The target was a phage-related protein from Pseudomonadota bacteria, and the binder was a nanobody, a single antibody domain with the binding loops CDR1, CDR2 and CDR3.

Target sequence: MPTNTLVVADVTVRQDSQGRFNLNDLHTAAGGLKKHQPSNWLRSEQAVDLIAELDIPGIPGVSRIRGRSGGTFVVKELVYAYAMWISPKFHLEVIRSYDRLATKGVAVHHTAAEDVLNDPLKYMGAILDQARELQVM

Starting nanobody: EVQLVESGGGLVQAGGSLRLSCVASGIDVRKGETAWYRQPPGNERDWVATIFFSQLNYADSVKGRFTVSRDNAKNTLYLQMNSLEPEDTATYYCWDDGEDIWGQGTLVTVSS

The two are predicted to dock like this:
């Protein structure tokens, strides 16, 4: 079973009672760059349209909780979309993984790029951590 | 060019109902968070209700009596207020998180 826990730089990103992930925790753990603020992404036409497409009755894809323990919590699909928005490396790997699957079928691949298909949250966390460490250098 | 205009306030008897409107210009009410706040006479503004994409939240004091909704085609927010109490007397404001702007407010007075 794929990991349903997101860890970046040894920080576990909080989840709410519905299993949605805290984007503010992810932003901070990924380096906290101002240009990557979750609110900037959520107001883009692309994010608004994606959220409208994935919403189902009774289960909002995006939830905001006010207060010290709060933040903006999103379903896993939006976690991937946000990560692609802040990390061109992760974005490209997702595109290539899809292209490989679409052109070669479901055949098993033995490269490091296959990790995005087998354990996507763990792979995403590793890429984001690597990008943050390079910035610090 | 960017504004929020509240309307629908007035004088109503306890137990009555009132519907407030907030028409947005230069802001897309689909994007981000918009909210209703109220300021009772001589007091600070208190949060009332929020709409954030498809998520709706209410202050405990208004749950079950107030309903927030959005009409995307009219770029308008609504606050339906039922079972009004004198403690609901306040100026009601519409707020947009993205632009951090407020409307001018609409006064609601609930008489006993």
């Amino acid at each position: 079973m794929p990991t349903n826990t997101l860890v970046v730089a040894d920080v576990t990103v909080r989840q709410d009672s519905q299993g949605r992930f805290n984007l503010n925790d992810l932003h901070t753990a990924a380096g906290g760059l101002k240009k990557h603020q979750p609110s900037n992404w959520l107001r883009s036409e692309q994010a608004v349209d994606l959220i409208a497409e994935l919403d189902i009755p009774g289960i909002p894809g995006v939830s905001r909780i006010r207060g010290r323990s709060g933040g903006t919590f999103v379903v896993k699909e939006l976690v991937y979309a946000y990560a692609m928005w802040i990390s061109p490396k992760f974005h490209l790997e997702v595109i290539r993984s899809y292209d490989r699957l679409a052109t070669k079928g479901v055949a098993v691949h033995h490269t490091a790029a296959e990790d995005v298909l087998n354990d996507p949250l763990k792979y995403m966390g590793a890429i984001l951590d690597q990008a943050r460490e390079l910035q610090v250098m | 060019e960017v504004q929020l205009v509240e309307s629908g306030g007035g004088l109503v008897q306890a137990g009555g109902s009132l519907r407030l409107s907030c028409v947005a210009s230069g802001i897309d009410v689909r994007k981000g968070e918009t909210a209703w706040y109220r300021q009772p006479p001589g007091n600070e503004r208190d949060w009332v209700a929020t709409i954030f994409f498809s998520q709706l939240n209410y202050a405990d004091s208004v749950k079950g009596r107030f309903t927030v909704s959005r009409d995307n085609a009219k770029n308008t927010l609504y606050l339906q207020m039922n079972s009004l109490e004198p403690e609901d007397t306040a100026t009601y404001y519409c707020w947009d998180d993205g632009e951090d702007i407020w409307g001018q407010g609409t006064l609601v007075t609930v008489s006993s």

The site on the target combined helical residues (Leu42, Arg43, Glu45, Val48, Asp49, Ile51), strand residues (Val62, Ser63, Arg64, Thr72) and loop residues (Asp55, Pro60, Arg66). Numbering runs sequentially along each chain, without an antibody scheme.

All structures and outcomes here come from computed predictions, not measurements. Each mutant was built on the baseline, the best design up to that point, and compared with it.

## Positions 31 and 57

The first mutant put arginine in place of Lys31 in CDR1 and aspartate in place of Asn57 in CDR2. Lys31 had formed a salt bridge with the target's Glu45, hydrogen-bonded to Arg43 and rested against Val48. Asn57 had only grazed the target's Arg64.

The predicted effect on binding was unfavorable. Arg31 still reached the target's Arg43 and Val48, but Glu45 lost its salt bridges to both this position and the binder's Arg30. Asp57 remained peripheral. The lost charge pairing was a plausible cause, though the substitutions were not separated.

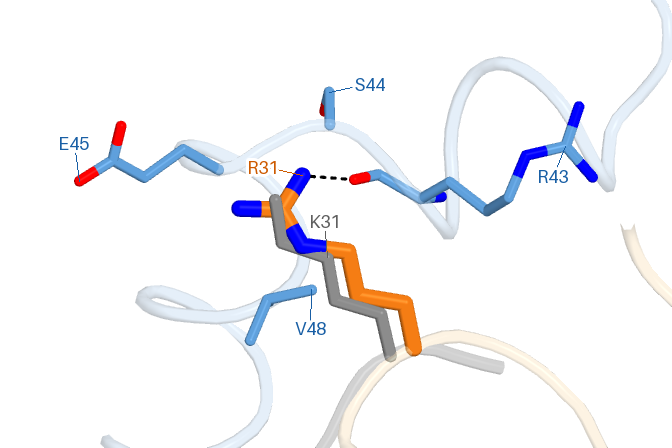
Arginine in place of Lys31 near the target's Arg43, Glu45 and Val48, with the old side chain gray, the new one orange and target residues blue. Here and below, any dashes link polar atoms that lie close in one sampled model; the text goes by what most predictions agree on, which may be fewer bonds.

## Positions 33 and 55

Next came aspartate in place of Glu33 and tryptophan in place of Gln55. Glu33, in CDR1, had paired with the target's Arg64 and Arg66. Gln55, in CDR2, had hydrogen-bonded to the target's Ser63 and the backbone of Arg64.

The prediction showed no gain and no loss. Asp33 kept the salt bridges, while Trp55 gave up the hydrogen bonds and lay against the target's Pro60, Val62, Ser63 and Arg64. The binder's Trp95 also met the target's Arg66. Added packing may have offset the lost polar contacts.

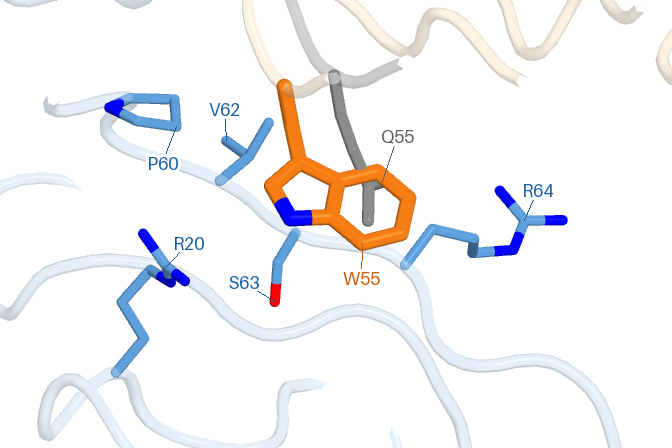
Tryptophan in place of Gln55, with the target's Pro60, Val62, Ser63 and Arg64.

## Positions 32 and 52

This mutant had serine in place of Gly32 and glycine in place of Phe52. Gly32 had scarcely met the target's Arg43, whereas Phe52, in CDR2, had covered the target's Val62, Ser63, Arg64 and Thr72.

In the model, the pair seemed to hurt binding badly, and no reliable bound arrangement emerged. Removing the whole side chain at 52 probably stripped away important packing, although serine could also have disturbed CDR1.

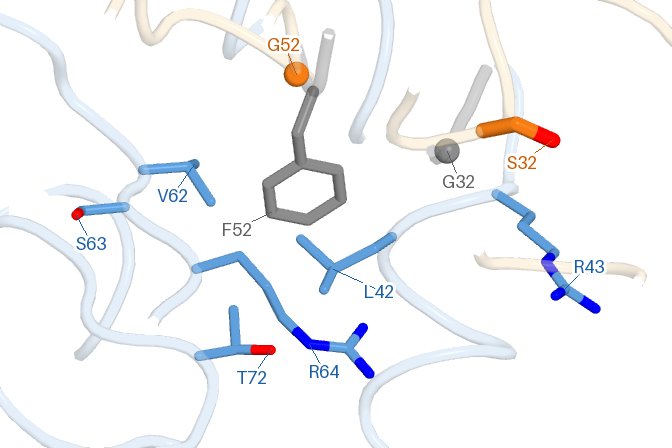
Glycine in place of Phe52 and serine in place of Gly32, with the target's Arg43, Val62, Ser63, Arg64 and Thr72.

## Position 54

Here alanine stood in place of Ser54, a CDR2 residue that had hydrogen-bonded to the target's Asp55.

Predicted binding surpassed the baseline's, and Ala54 was carried forward. The methyl group nestled against the target's Asp55 and Pro60. A hydroxyl must shed water to enter an interface, so serine's hydrogen bond may have been worth less than this small nonpolar contact.

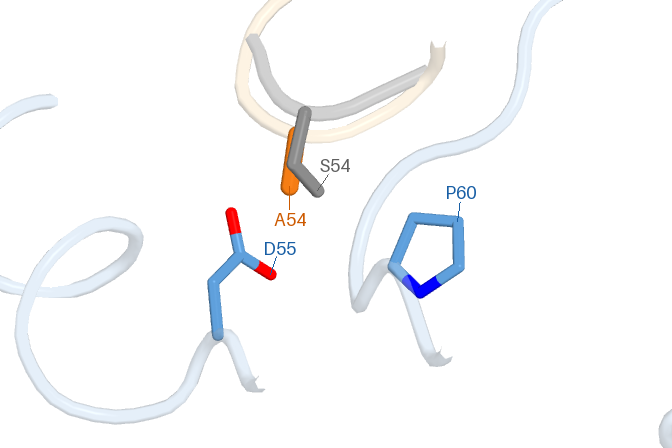
Alanine in place of Ser54, beside the target's Asp55 and Pro60.

## Position 57

Arginine went in place of Asn57, which had no persistent contact with the target in the new baseline.

With this swap, the binder was expected to bind much like the baseline. Arg57 came close to the target's Arg66, another positive charge, but a flexible side chain at the rim could probably tolerate that neighbor.

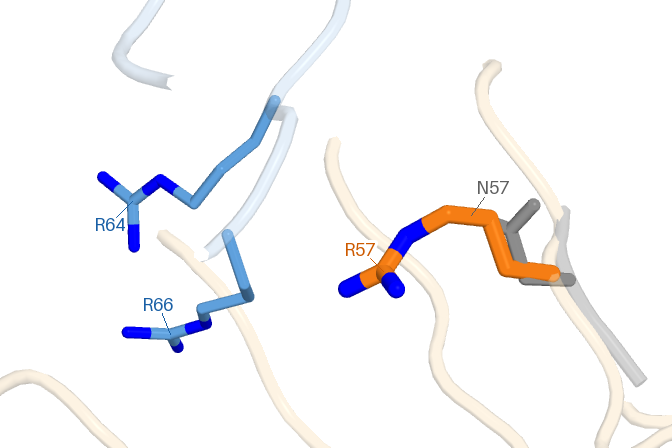
Arginine in place of Asn57, with the target's Arg64 and Arg66.

## Position 31

This mutant carried asparagine in place of Lys31, which had touched the target's Arg43 and Val48 and paired with Glu45.

The model suggested far lower affinity. Asn31 held on to the target's Arg43, including a hydrogen bond to its backbone, but lost Glu45 and Val48. Together with the earlier arginine mutant, this suggested that lysine's particular reach and charge suited Glu45.

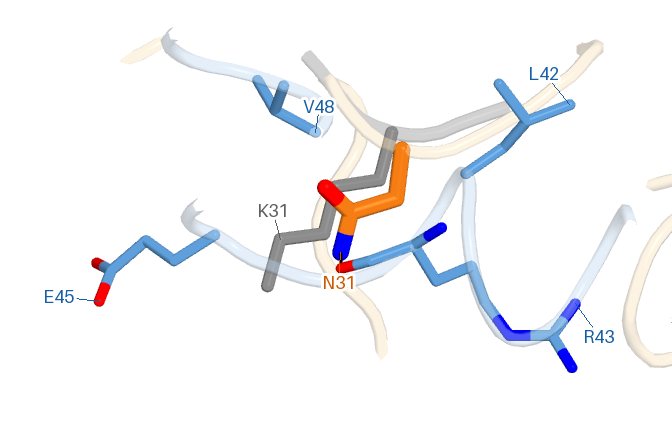
Asparagine in place of Lys31, with the target's Arg43, Glu45 and Val48.

## Positions 30 and 98

The substitutions were phenylalanine in place of Arg30 in CDR1 and leucine in place of Gly98 in CDR3. Arg30 had bridged to the target's Glu45 and Asp49 while lying on Val48. Gly98 had just brushed the target's Arg43.

The computed effect was strongly unfavorable. Phe30 found no lasting partner. Leu98 pressed against the target's Arg43, while the binder's Lys31 lost its hold on Arg43 and Glu45. Removing the positive charge, crowding Lys31, or both could have been responsible.

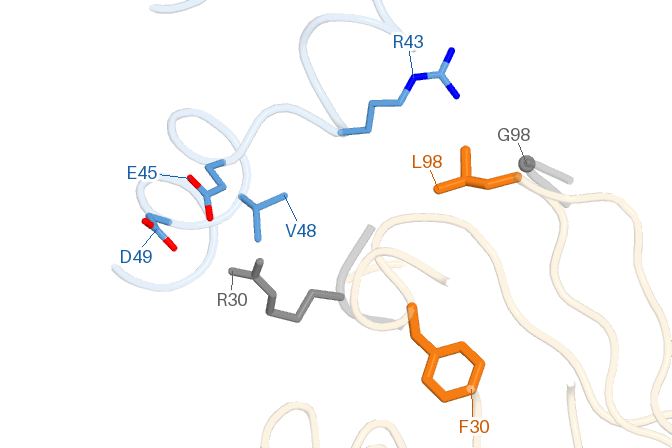
Phenylalanine in place of Arg30 and leucine in place of Gly98, with the target's Arg43, Glu45, Val48 and Asp49.

## Position 52

Leucine was tried in place of Phe52, whose ring lay on the target's Val62, Arg64 and Thr72.

The mutant was predicted to be neither better nor worse. Leu52 lost the target's Thr72 but still covered Val62 and Arg64. Hydrophobic bulk appeared to be enough here, without an aromatic ring.

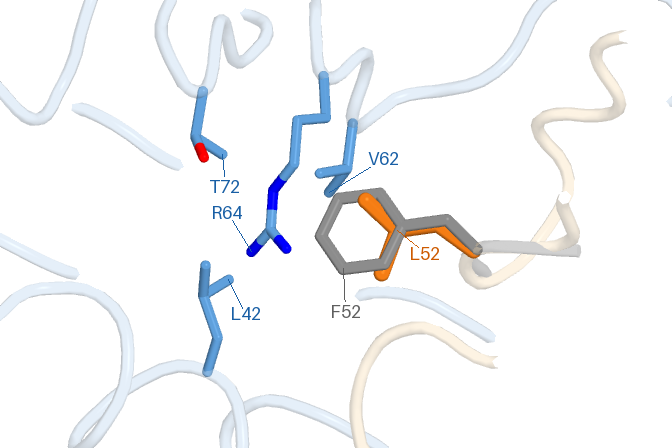
Leucine in place of Phe52, with the target's Val62, Arg64 and Thr72.

## Positions 33 and 99

This mutant combined methionine in place of Glu33 with aspartate in place of Glu99. Glu33 had salt-bridged to the target's Arg64 and Arg66, while Glu99, in CDR3, had no regular partner.

These substitutions seemed to hurt predicted binding. Met33 leaned on the target's Arg64 but could not pair with its charge, and Asp99 stayed out of contact. The missing acid at 33 was the likelier explanation.

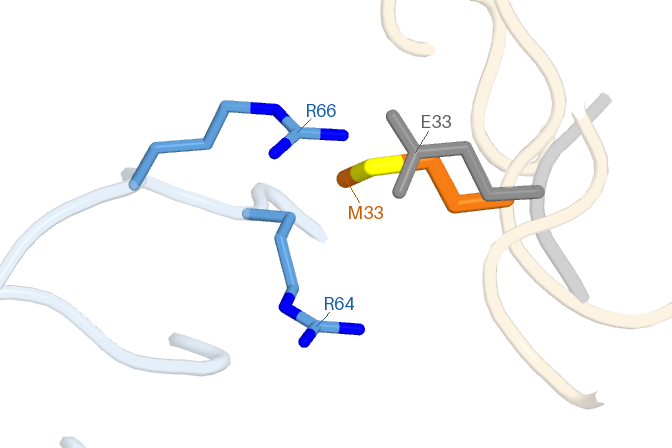
Methionine in place of Glu33, with the target's Arg64 and Arg66.

## Positions 53 and 97

Arginine went in place of Phe53, and glutamate in place of Asp97. Phe53, in CDR2, had sat among the target's Leu42, Val48, Ile51 and Val62. Asp97, in CDR3, had paired with the target's Arg64.

Modelled binding trailed the baseline's by a wide margin, with no trustworthy placement of the nanobody. Putting a charge into that hydrophobic patch was probably more disruptive than lengthening an acid.

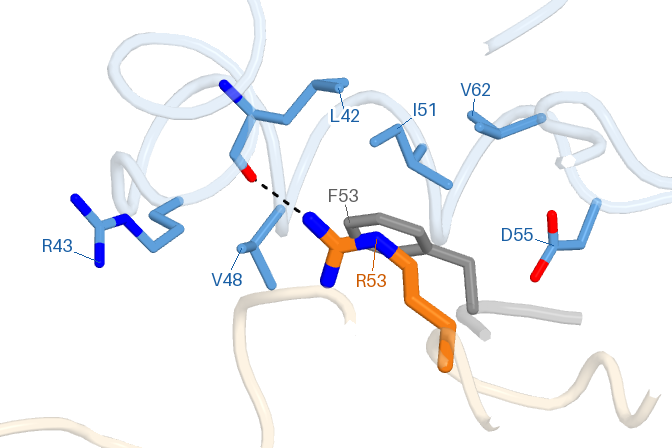
Arginine in place of Phe53, with the target's Leu42, Val48, Ile51 and Val62.

## Positions 54 and 57

This mutant had serine in place of Ala54 and aspartate in place of Asn57. Ala54 had rested on the target's Asp55 and Pro60, while Asn57 made no stable contact.

The swaps gave a weaker predicted binder. Ser54 regained its hydrogen bond to the target's Asp55 at the expense of the packing, and Asp57 found no steady partner. This fitted the earlier preference for alanine, though Asp57 may have contributed.

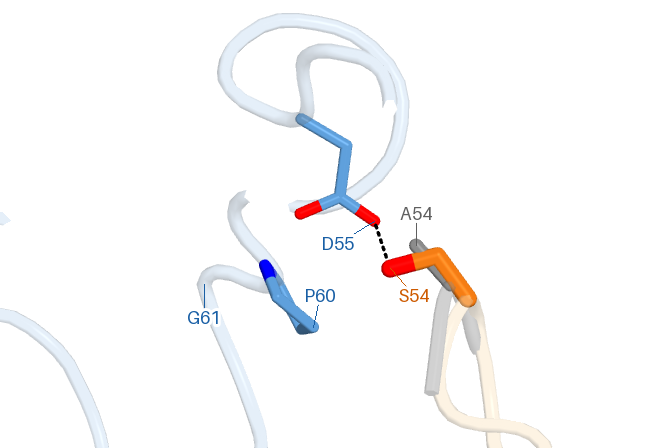
Serine in place of Ala54, with the target's Asp55 and Pro60.

## Position 33

Aspartate in place of Glu33 was now tried alone. The glutamate had engaged the target's Arg64 and Arg66.

The model put affinity lower than before. Asp33 kept the target's Arg64 but lost Arg66, perhaps because it was a carbon shorter. It had reached Arg66 in the earlier Trp55 mutant, so its reach apparently depended on the surroundings.

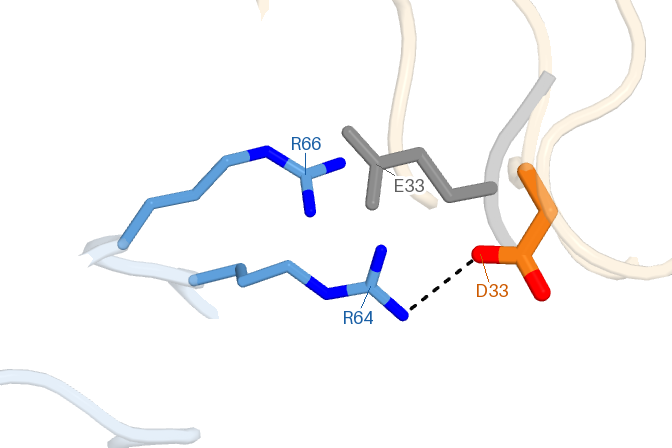
Aspartate in place of Glu33, with the target's Arg64 and Arg66.

## Positions 30 and 97

Next were glutamine in place of Arg30 and asparagine in place of Asp97. Arg30 had paired with the target's Glu45 and Asp49, and Asp97 with the target's Arg64.

The predicted effect was severely unfavorable, and the model could not settle on a convincing complex. Neutral amides cannot form salt bridges, so both parts of the site probably lost attraction, in unknown shares.

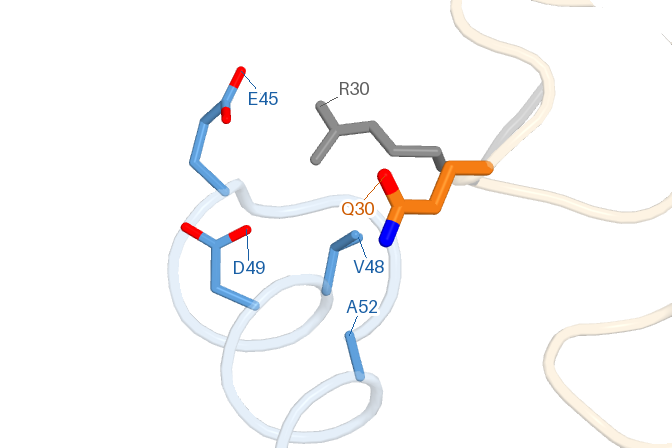
Glutamine in place of Arg30, with the target's Glu45, Val48 and Asp49.

## Position 54 again

Aspartate was put in place of Ala54, the neighbor of the target's Asp55 and Pro60.

This mutant was dropped, with much worse predicted binding and no dependable bound structure. The new carboxylate would have faced the target's Asp55, making repulsion the likely cause.

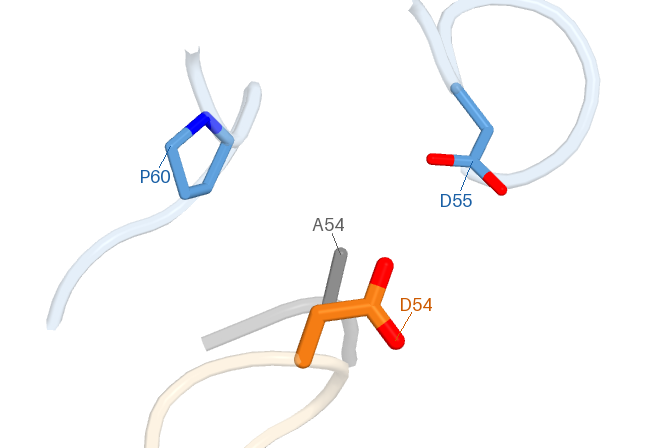
Aspartate in place of Ala54, with the target's Asp55 and Pro60.

## Positions 53 and 55

This mutant paired tyrosine in place of Phe53 with glutamate in place of Gln55. Phe53 had occupied the target's hydrophobic patch around Leu42. Gln55 had touched the target's Pro60 and hydrogen-bonded to Ser63 and the Arg64 backbone.

The pair seemed to help binding in the model, and both joined Ala54 in the baseline. Tyr53 lost the target's Val48 but kept Leu42, Ile51 and Val62, and added a hydrogen bond to the Leu42 backbone. Glu55 preserved glutamine's contacts. Either the new hydrogen bond or extra negative charge near the target's arginines might explain the gain.

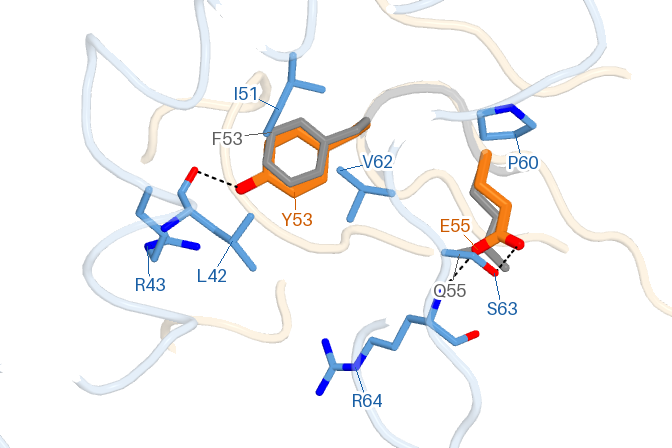
Tyrosine in place of Phe53 and glutamate in place of Gln55, with the target's Leu42, Ile51, Pro60, Val62, Ser63 and Arg64.

## Positions 28 and 33

CDR1 received proline in place of Asp28 and leucine in place of Glu33. Asp28 had sat near the like charge of the target's Glu45, and Glu33 had paired with the target's Arg64 and Arg66.

Predicted binding fell far behind the baseline's. Pro28 made no sustained contact, Leu33 only skimmed the arginines, and the binder's Arg30 and Lys31 lost some packing. Any relief from repulsion was probably outweighed by the missing salt bridges or by proline reshaping the loop.

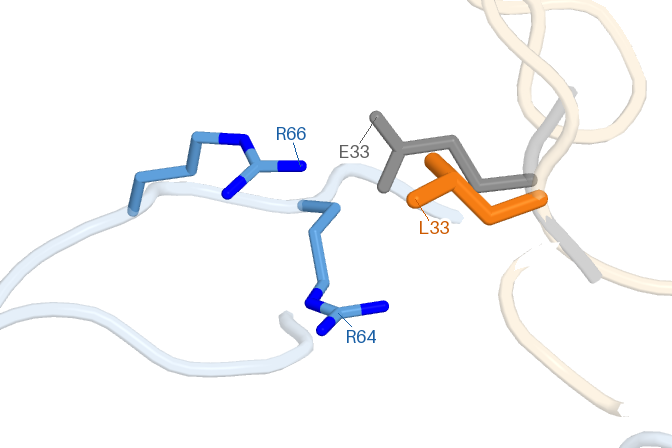
Leucine in place of Glu33, with the target's Arg64 and Arg66.

## Positions 34 and 97

This mutant had histidine in place of Thr34 and glutamate in place of Asp97. Thr34, in CDR1, had no consistent target contact, while Asp97 in this baseline paired with the target's Arg64 and Arg66.

The swaps produced a stronger predicted binder, and both were kept. His34 stayed out of contact and Glu97 bridged only to the target's Arg64, so the contacts did not explain the improvement. It did make Arg53 the likelier culprit in the earlier Glu97 mutant.

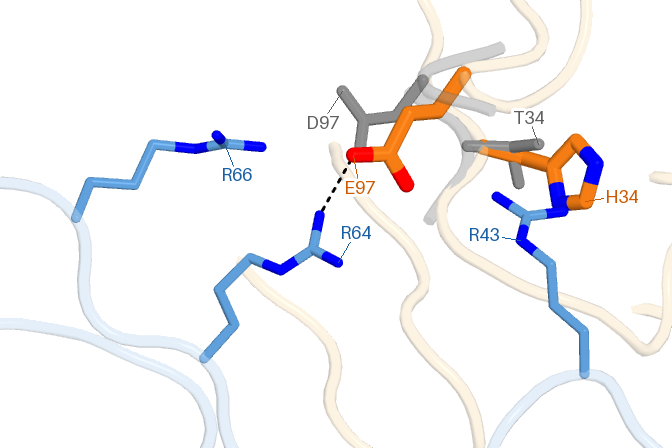
Glutamate in place of Asp97 and histidine in place of Thr34, with the target's Arg43, Arg64 and Arg66.

## What the target wanted

The best design carried His34, Tyr53, Ala54, Glu55 and Glu97. Its interface was modelled with confidence, and it was predicted to bind far better than the starting nanobody.

Final sequence: EVQLVESGGGLVQAGGSLRLSCVASGIDVRKGEHAWYRQPPGNERDWVATIFYAELNYADSVKGRFTVSRDNAKNTLYLQMNSLEPEDTATYYCWDEGEDIWGQGTLVTVSS

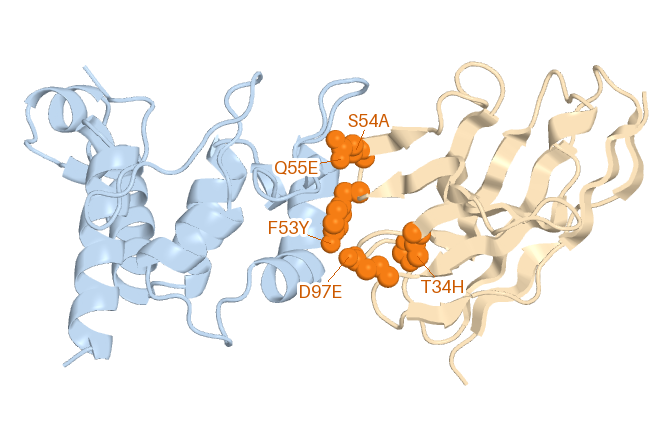
The final complex, with the target pale blue, the binder pale orange and side chains that differ from the start as orange spheres.

The predictions favored matching charges on both sides of a hydrophobic patch. The binder's Arg30 and Lys31 served the target's acidic helix at Glu45 and Asp49. Glutamate at binder position 33 and an acid at 97 served the target's Arg64 and Arg66.

In CDR2, they favored phenylalanine or leucine at 52, an aromatic ring at 53 against the target's Leu42 and Ile51, and a small nonpolar residue at 54. Tyr53 and Glu55, the latter hydrogen-bonding to the target's strand, were favored as a pair, as were His34 and Glu97.

The predictions argued against neutralizing the salt-bridging residues, shortening Glu33 alone or placing an acid opposite the target's Asp55. On evidence from paired substitutions only, they also discouraged removing the side chain at 52 or putting arginine at 53.